# Editing a helical minibinder against molybdopterin converting factor

The target was molybdopterin converting factor from Corynebacterium: MTTQHSDPAYVYEQTGRVTGTVITDAPLESLAAQASKDTLTQAMGALVRFEGIVRDHDGGQSVATLAYEAHPSAPEELARVAAEVAASHPVRIYAAHRTGDVPIGELAFLVLVASAHRGEAFAACAEVADRVKAEVPIWKKQGLVSGETQWVGIDE

The starting design was an 88-residue minibinder: SEEELEEEIKKFFREELKERRSQIIAMFKRYREKRKSEEEYEEYVDFIMKMQFAKIYKELKKKFPNVTQEEAMELYEEVKEEFLEELR

In silico complex, binder last:
């Protein structure tokens, strides 16, 4: 007897999906639990989580403040990237990016990828992270302890 | 010399933009298809080119650690305008 969730066709049907994409000024930590539940189904055996976390230094300089600015087109571009990666991998994807002031140690960027087996989840997660950095119009400004403001690309 | 250093830095920017050219063109084309005003398009182009500067400057500092962001930005503006003109 085979349960619905063990049928290879049913498992595959659950992939190729974006479970959510979000650009928000709210803490991503508050979204992560529900996003994990939405992304990891009973048919999926792997969940990969990438966290872009704000560090207390960049380029050897101490960072006092960090803020992200997103162009108004960024939500559409994030959704497009996630959808394209989900179309080319047998995975389920959630991606979120925070805007505005992000305290040191808090999440700026969250990617969740679920799949039947871990290899596809790792591959898709890396691709989402790389493409978001390259294609989504978000950048950060950081205030150094020296008082100087720098424009810095998304590098996590 | 200062002139030689500036030309090396401009060359670095040109090479980095060349490497990113197809992505940048694709970004501009996708935005253009959204049928925004010319003012909105120019603002988008400015945003994207600032984003490229930030990425490239991070790499530039590794090779030219004594160049300030202000100096690099001035040199970048010249290269940026050359790059954008070539795309027209």
């Amino acid at each position: 007897m085979t349960t619905q969730h063990s049928d290879p066709a049913y498992v595959y049907e659950q992939t190729g999906r974006v479970t959510g994409t979000v650009i928000t000024d709210a803490p991503l930590e508050s979204l992560a639990a529900q996003a994990s539940k939405d992304t990891l189904t009973q048919a999926m055996g792997a969940l990969v989580r990438f966290e872009g976390i704000v560090r207390d230094h960049d380029g050897g300089q101490s960072v006092a403040t960090l803020a992200y600015e997103a162009h108004p087109s960024a939500p559409e571009e994030l959704a497009r990237v996630a959808a394209e990666v989900a179309a080319s991998h047998p995975v389920r994807i959630y991606a979120a990016h925070r805007t505005g002031d992000v305290p040191i140690g808090e999440l700026a960027f969250l990617v969740l990828v679920a799949s039947a087996h871990r290899g596809e989840a790792f591959a898709a997660c890396a691709e989402v992270a790389d493409r978001v950095k390259a294609e989504v119009p978000i950048w950060k400004k950081q205030g150094l302890v020296s008082g100087e403001t720098q424009w810095v690309g998304i590098d996590e | 010399s200062e002139e030689e250093l500036e030309e090396e830095i401009k060359k670095f920017f040109r090479e980095e933009l060349k490497e990113r050219r197809s992505q940048i063109i694709a970004m501009f084309k996708r935005y253009r298809e959204k049928r925004k005003s010319e003012e909105e398009y120019e603002e988008y182009v400015d945003f994207i080119m600032k984003m490229q500067f930030a990425k490239i400057y991070k790499e530039l500092k590794k090779k030219f650690p004594n160049v300030t962001q202000e100096e690099a930005m001035e040199l970048y503006e010249e290269v940026k305008e050359e790059f954008l003109e070539e795309l027209r």

The site ran from the target's His71 and a charged helix bearing Glu76, Glu77 and Arg80, past a helix end at Lys133 to Glu135, to Pro137 and strands carrying Trp139 and Trp151. All structures and outcomes here were computed, with no binding experiment behind them. Each variant was made from, and compared with, the best design so far, called the baseline.

## The His71 patch and the Trp151 strand

According to the prediction, arginine in place of Tyr44 made the binder far worse at holding the target. The tyrosine, on binder helix 2, had rested against the target's His71; with arginine, the binder could not be placed reliably. A flexible, charged chain was probably a poor substitute for a flat ring.

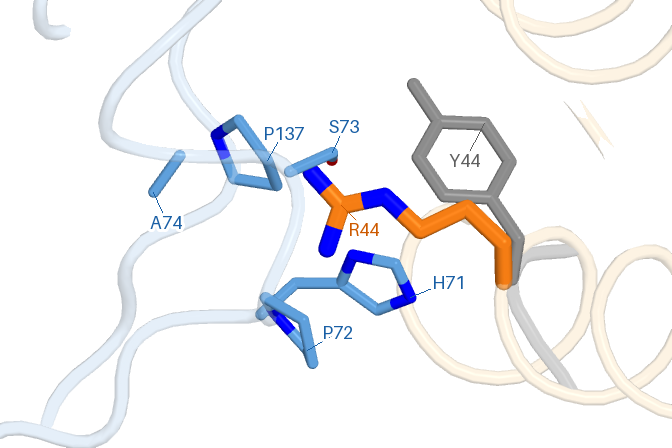
Arginine (orange) in place of Tyr44 (gray), overlaid on the baseline's pose, with target His71 and Ser73 (blue). In every panel, a dashed line is a polar contact in that particular model; only those that persist from model to model count as bonds in the text.

With histidine in place of Gln69, on helix 3, the modelled complex was about equally stable. Glutamine had only grazed the target's Thr149 to Trp151, whereas histidine lay against Gln150 and Trp151 and hydrogen-bonded to the latter's backbone. The added contacts brought no clear benefit, and glutamine stayed.

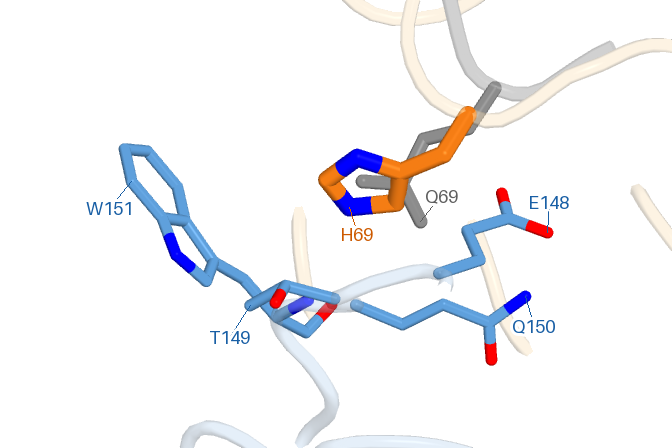
Histidine in place of Gln69, beside target Glu148 to Trp151.

Given arginine in place of Met27, leucine in place of Glu43 and proline in place of Ile48, the binder's hold was predicted to loosen drastically. Met27 had contacted the target's Glu135, Glu43 had hydrogen-bonded to its His71, and Ile48 had brushed its Pro137. No dependable arrangement emerged afterwards. Proline, which lacks a backbone amide hydrogen, may have disrupted helix 2, but its effect was not isolated.

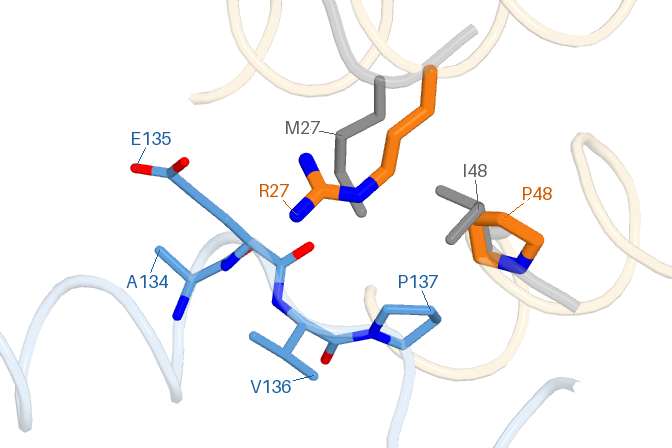
Arginine in place of Met27 and proline in place of Ile48, overlaid on the baseline's pose near target Ala134 to Pro137.

## Around Ala134 and across the site

Tyrosine in place of Gln23, on helix 1, made the binder worse at holding the target in the prediction. Glutamine had scarcely reached the target's Ala134, while tyrosine pressed on both Ala134 and Glu135. The contacts alone did not explain the loss.

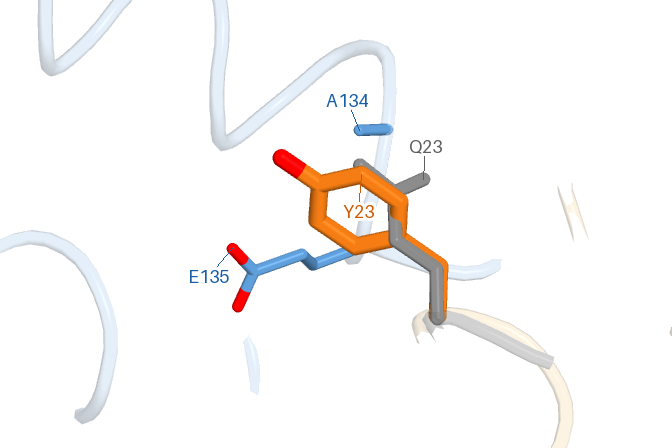
Tyrosine in place of Gln23, with target Ala134 and Glu135.

With alanine in place of Tyr31, aspartate in place of Glu43 and lysine in place of Gln69, the computed complex was far less stable. Tyr31 had covered the target's His71 and Ser73, Glu43 had bonded to that histidine, and Gln69 had skimmed the Trp151 strand. The new placement was uncertain. Shortening side chains around His71 was a plausible cause, though the lysine could have contributed.

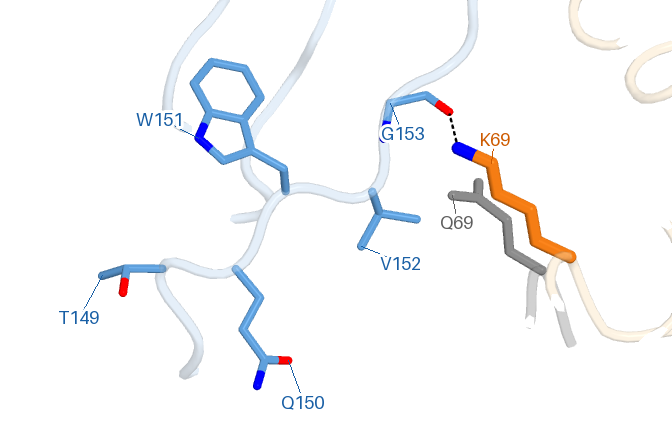
Lysine in place of Gln69, with target Thr149 to Gly153.

With leucine in place of Gln23, the binder's hold was predicted to tighten. Where glutamine had hardly made contact, leucine settled on the target's Ala134 and Glu135, and elsewhere binder Met73 met target Trp151. Tyrosine had reached the same residues at the helix end, so this spot seemed to suit a moderate aliphatic side chain better than an amide or a bulky ring. This variant became the baseline.

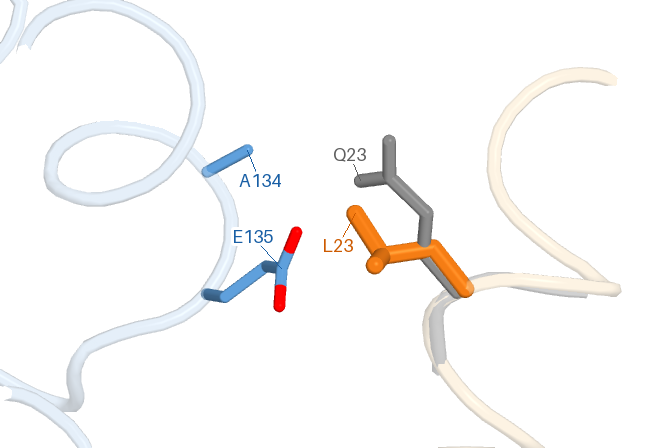
Leucine in place of Gln23, with target Ala134 and Glu135.

## The Trp151 strand and the target's tail

Histidine in place of Gln69, now alongside Leu23, was predicted to leave the binder about as good at holding the target. A glancing contact again became packing against the target's Gln150 and Trp151, with a hydrogen bond to the Trp151 backbone. The edit was not kept.

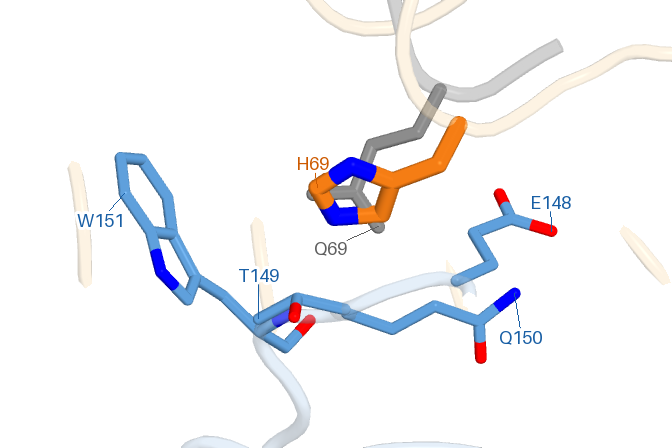
Histidine in place of Gln69, with target Gln150 and Trp151.

With leucine in place of Lys58, on helix 2, the complex's predicted stability was essentially unchanged. Either side chain leaned on the target's Glu156, suggesting that this contact needed no positive charge. Binder Met73 lost touch with target Trp151, and the baseline stood.

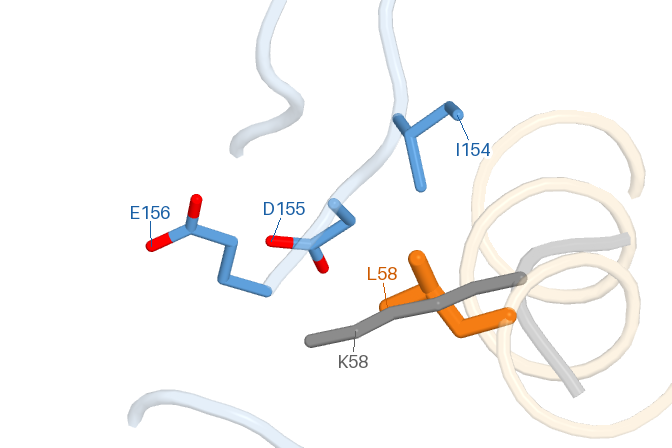
Leucine in place of Lys58, with target Ile154 to Glu156.

Given glutamine in place of Leu23, methionine in place of Gln52 and lysine in place of Met73, the hold was expected to loosen. Position 23 kept the target's Ala134 but lost Glu135, position 73 now only brushed its Trp151, and position 52 had no lasting target contact either way. Undoing the helpful leucine probably explained at least part of the decline.

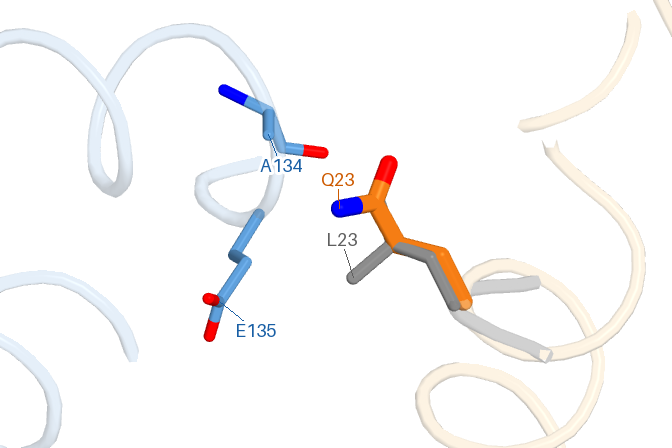
Glutamine in place of Leu23, with target Ala134 and Glu135.

## Helix 2 and its neighbours, between Lys133 and His71

According to the prediction, tyrosine in place of Phe53, asparagine in place of Lys55 and histidine in place of Gln69 together made the binder better at holding the target. Asn55 preserved lysine's hydrogen bond to the backbone of target Lys133 and also nestled against that residue. His69 replaced a faint contact with packing and a hydrogen bond at target Trp151. Neither ring at position 53 engaged the target steadily. All three edits entered the baseline, although this comparison could not divide the credit.

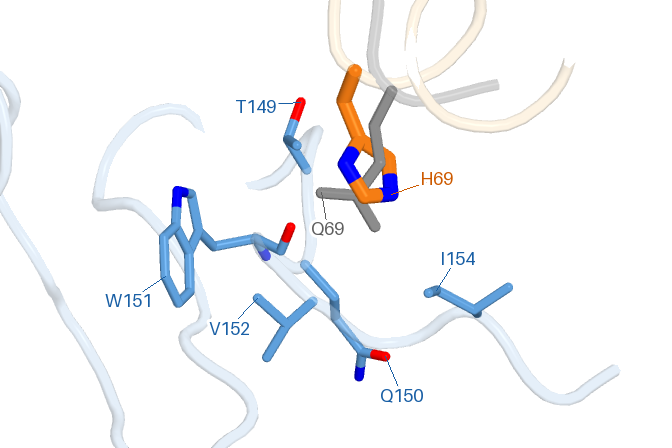
Histidine in place of Gln69, with target Thr149 to Val152.

With alanine in place of Tyr31, phenylalanine in place of Glu43 and leucine in place of Tyr44, the modelled complex was far less stable. Each original residue had engaged the target's His71, the tyrosines by packing and the glutamate by a hydrogen bond. Without them the binder found no convincing position, suggesting that hydrophobicity alone did not satisfy this patch.

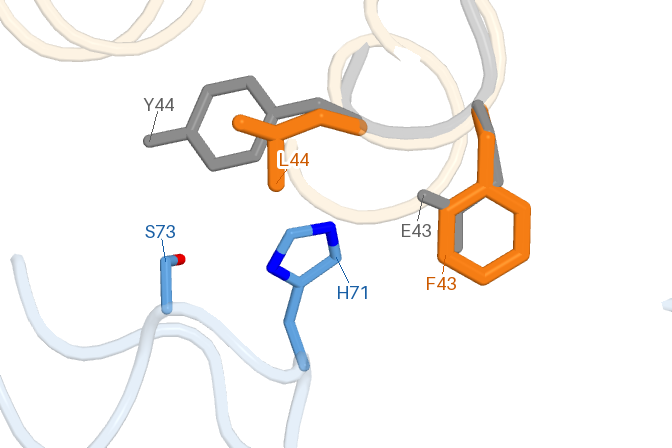
Leucine in place of Tyr44 and phenylalanine in place of Glu43, overlaid on the baseline's pose with target His71 and Ser73.

With leucine in place of Met51, the predicted hold stayed much the same. The side chain's contact shifted from the target's Pro137 to Trp139, and binder Glu43 lost its hydrogen bond to target His71. One nonpolar contact apparently compensated for another. Methionine was retained.

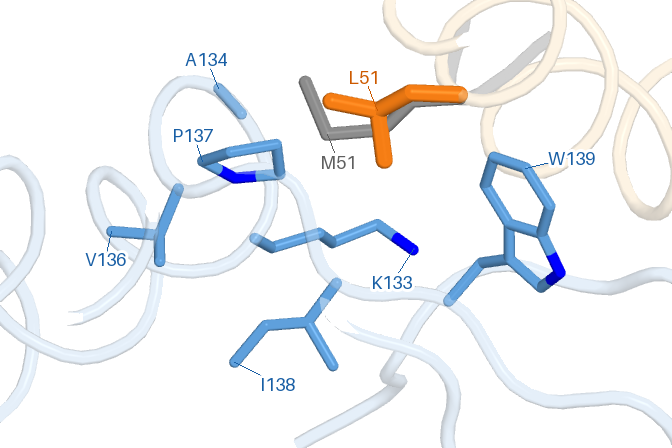
Leucine in place of Met51, with target Pro137 and Trp139.

Phenylalanine in place of Asn55, glutamate in place of Lys58 and asparagine in place of the binder's Glu77 were predicted to make it worse at holding the target. Phe55 still touched target Lys133, but its ring could not supply the hydrogen bond. In this baseline Lys58 had formed a salt bridge with target Asp58, despite lying near target Lys140; glutamate set negative charge beside that aspartate instead. Position 77 had no steady partner on the target before or after. Either polar loss could have mattered.

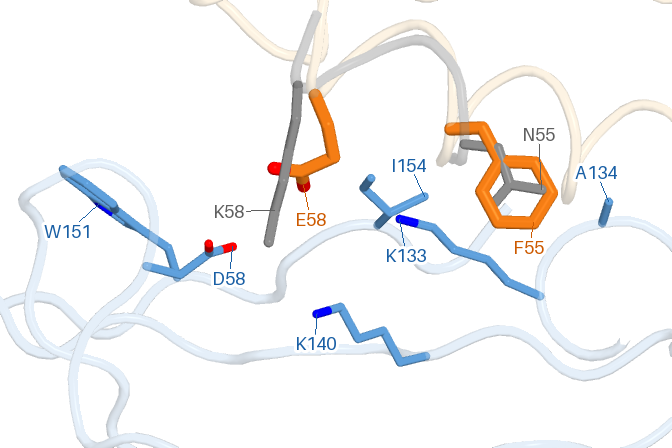
Phenylalanine in place of Asn55 and glutamate in place of Lys58, with target Asp58, Lys133 and Lys140.

With lysine in place of Asn55 as the only edit, the computed complex was less stable. The hydrogen bond to the backbone of target Lys133 survived, but the packing there disappeared, and a new salt bridge from binder Arg30 to target Glu135 did not make up the difference. This reversal isolated a benefit of asparagine, perhaps because a short, neutral amide could sit closer to a lysine.

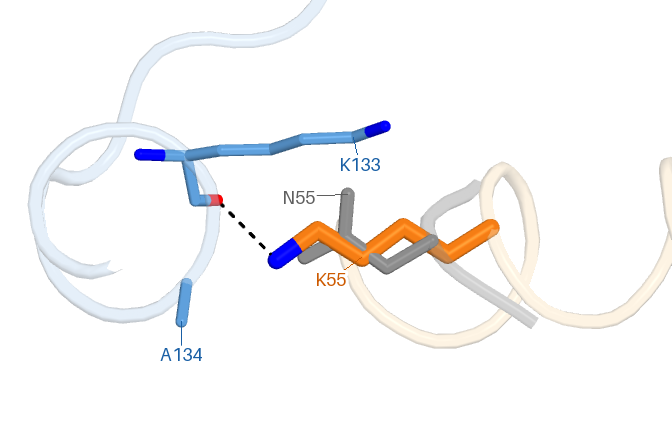
Lysine in place of Asn55, with target Lys133 and Ala134.

## The tryptophans and His71

Given serine in place of Lys50, leucine in place of Ala54 and tryptophan in place of Tyr57, the hold was predicted to loosen greatly. Position 50 lost the target's Trp139, and position 57 lost its faint touch on Trp151. Leu54 reached both target tryptophans as well as alanine's partner, Val152. Elsewhere, hydrogen bonds from binder Glu43 and Asn55 vanished, as did the contact between binder Phe47 and target Ala70. Added bulk may have shifted helix 2, though no single edit could be blamed.

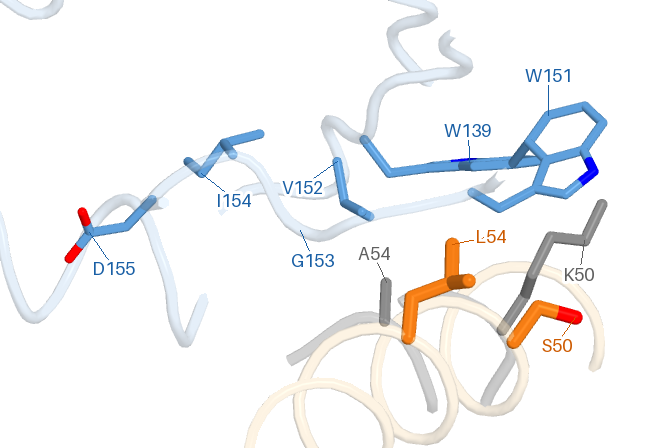
Leucine in place of Ala54 and serine in place of Lys50, with target Trp139, Trp151 and Val152.

According to the prediction, alanine in place of Phe47 made the binder better at holding the target. The ring had spanned the target's Ala70, His71, Pro137 and Trp139; alanine kept only His71 and Trp139. However, binder Met51 gained the target's Glu135 and Trp139, and Tyr53 reached its Trp151. Removing bulk may have let helix 2 seat better, outweighing the loss of Tyr31's contact with target Ser73 and Glu43's bond to His71. Ala47 joined the baseline.

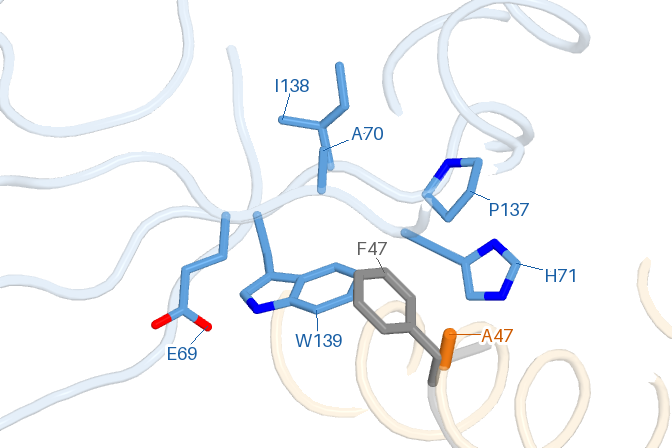
Alanine in place of Phe47, with target Ala70, His71, Pro137 and Trp139.

With glutamine in place of Tyr44, the modelled complex was far less stable. Packing against the target's His71 and Ser73 gave way to a hydrogen bond with Ser73. Binder Tyr31 moved from His71 to the target's Ser73 and Glu77, while Ala47 and Tyr53 lost their tryptophan contacts. Together with the arginine result, this suggested that the ring at position 44 helped align the wider interface.

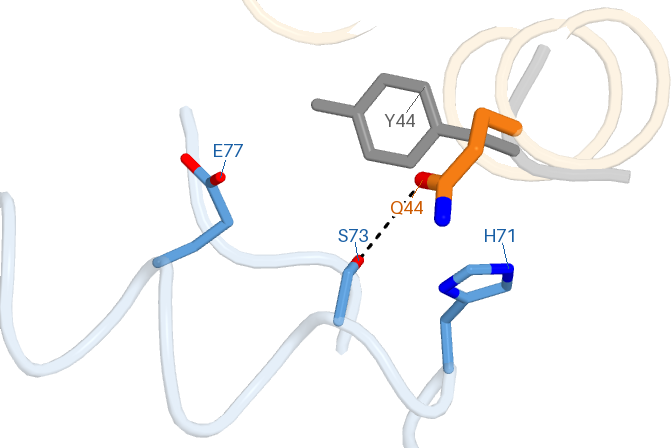
Glutamine in place of Tyr44, with target His71, Ser73 and Glu77.

## The whole interface

The best design carried Leu23, Ala47, Tyr53, Asn55 and His69, and was predicted to hold the target far better than the starting design: SEEELEEEIKKFFREELKERRSLIIAMFKRYREKRKSEEEYEEYVDAIMKMQYANIYKELKKKFPNVTHEEAMELYEEVKEEFLEELR

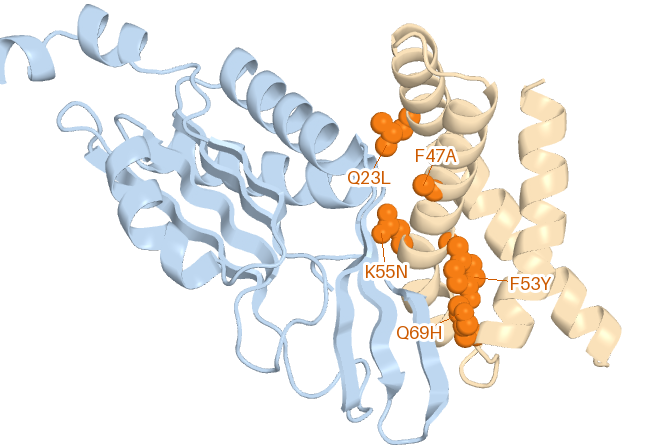
The final complex, with the target pale blue, the binder pale orange and side chains differing from the start as orange spheres.

The predictions favored tyrosine at binder position 44 against the target's His71, supported by Tyr31, although that residue was never edited alone. They favored a medium aliphatic side chain at 23 against the target's Ala134 and Glu135, a small one at 47 beside its Trp139, and asparagine at 55 against its Lys133. Position 51 accepted methionine or leucine, while individual benefits of Tyr53 and His69 remained unproven. Salt bridges from binder Arg30 and Lys34 to the target's charged helix persisted but went untested.

The predictions disfavored stripping the tyrosines from around His71, putting tyrosine at 23 or restoring lysine at 55. Less certainly, because the edits came in groups, they argued against proline within helix 2, negative charge at 58 and extra bulk at 54 and 57. Overall, they favored side chains sized to fit their patch of the target, even when a larger one touched more of it.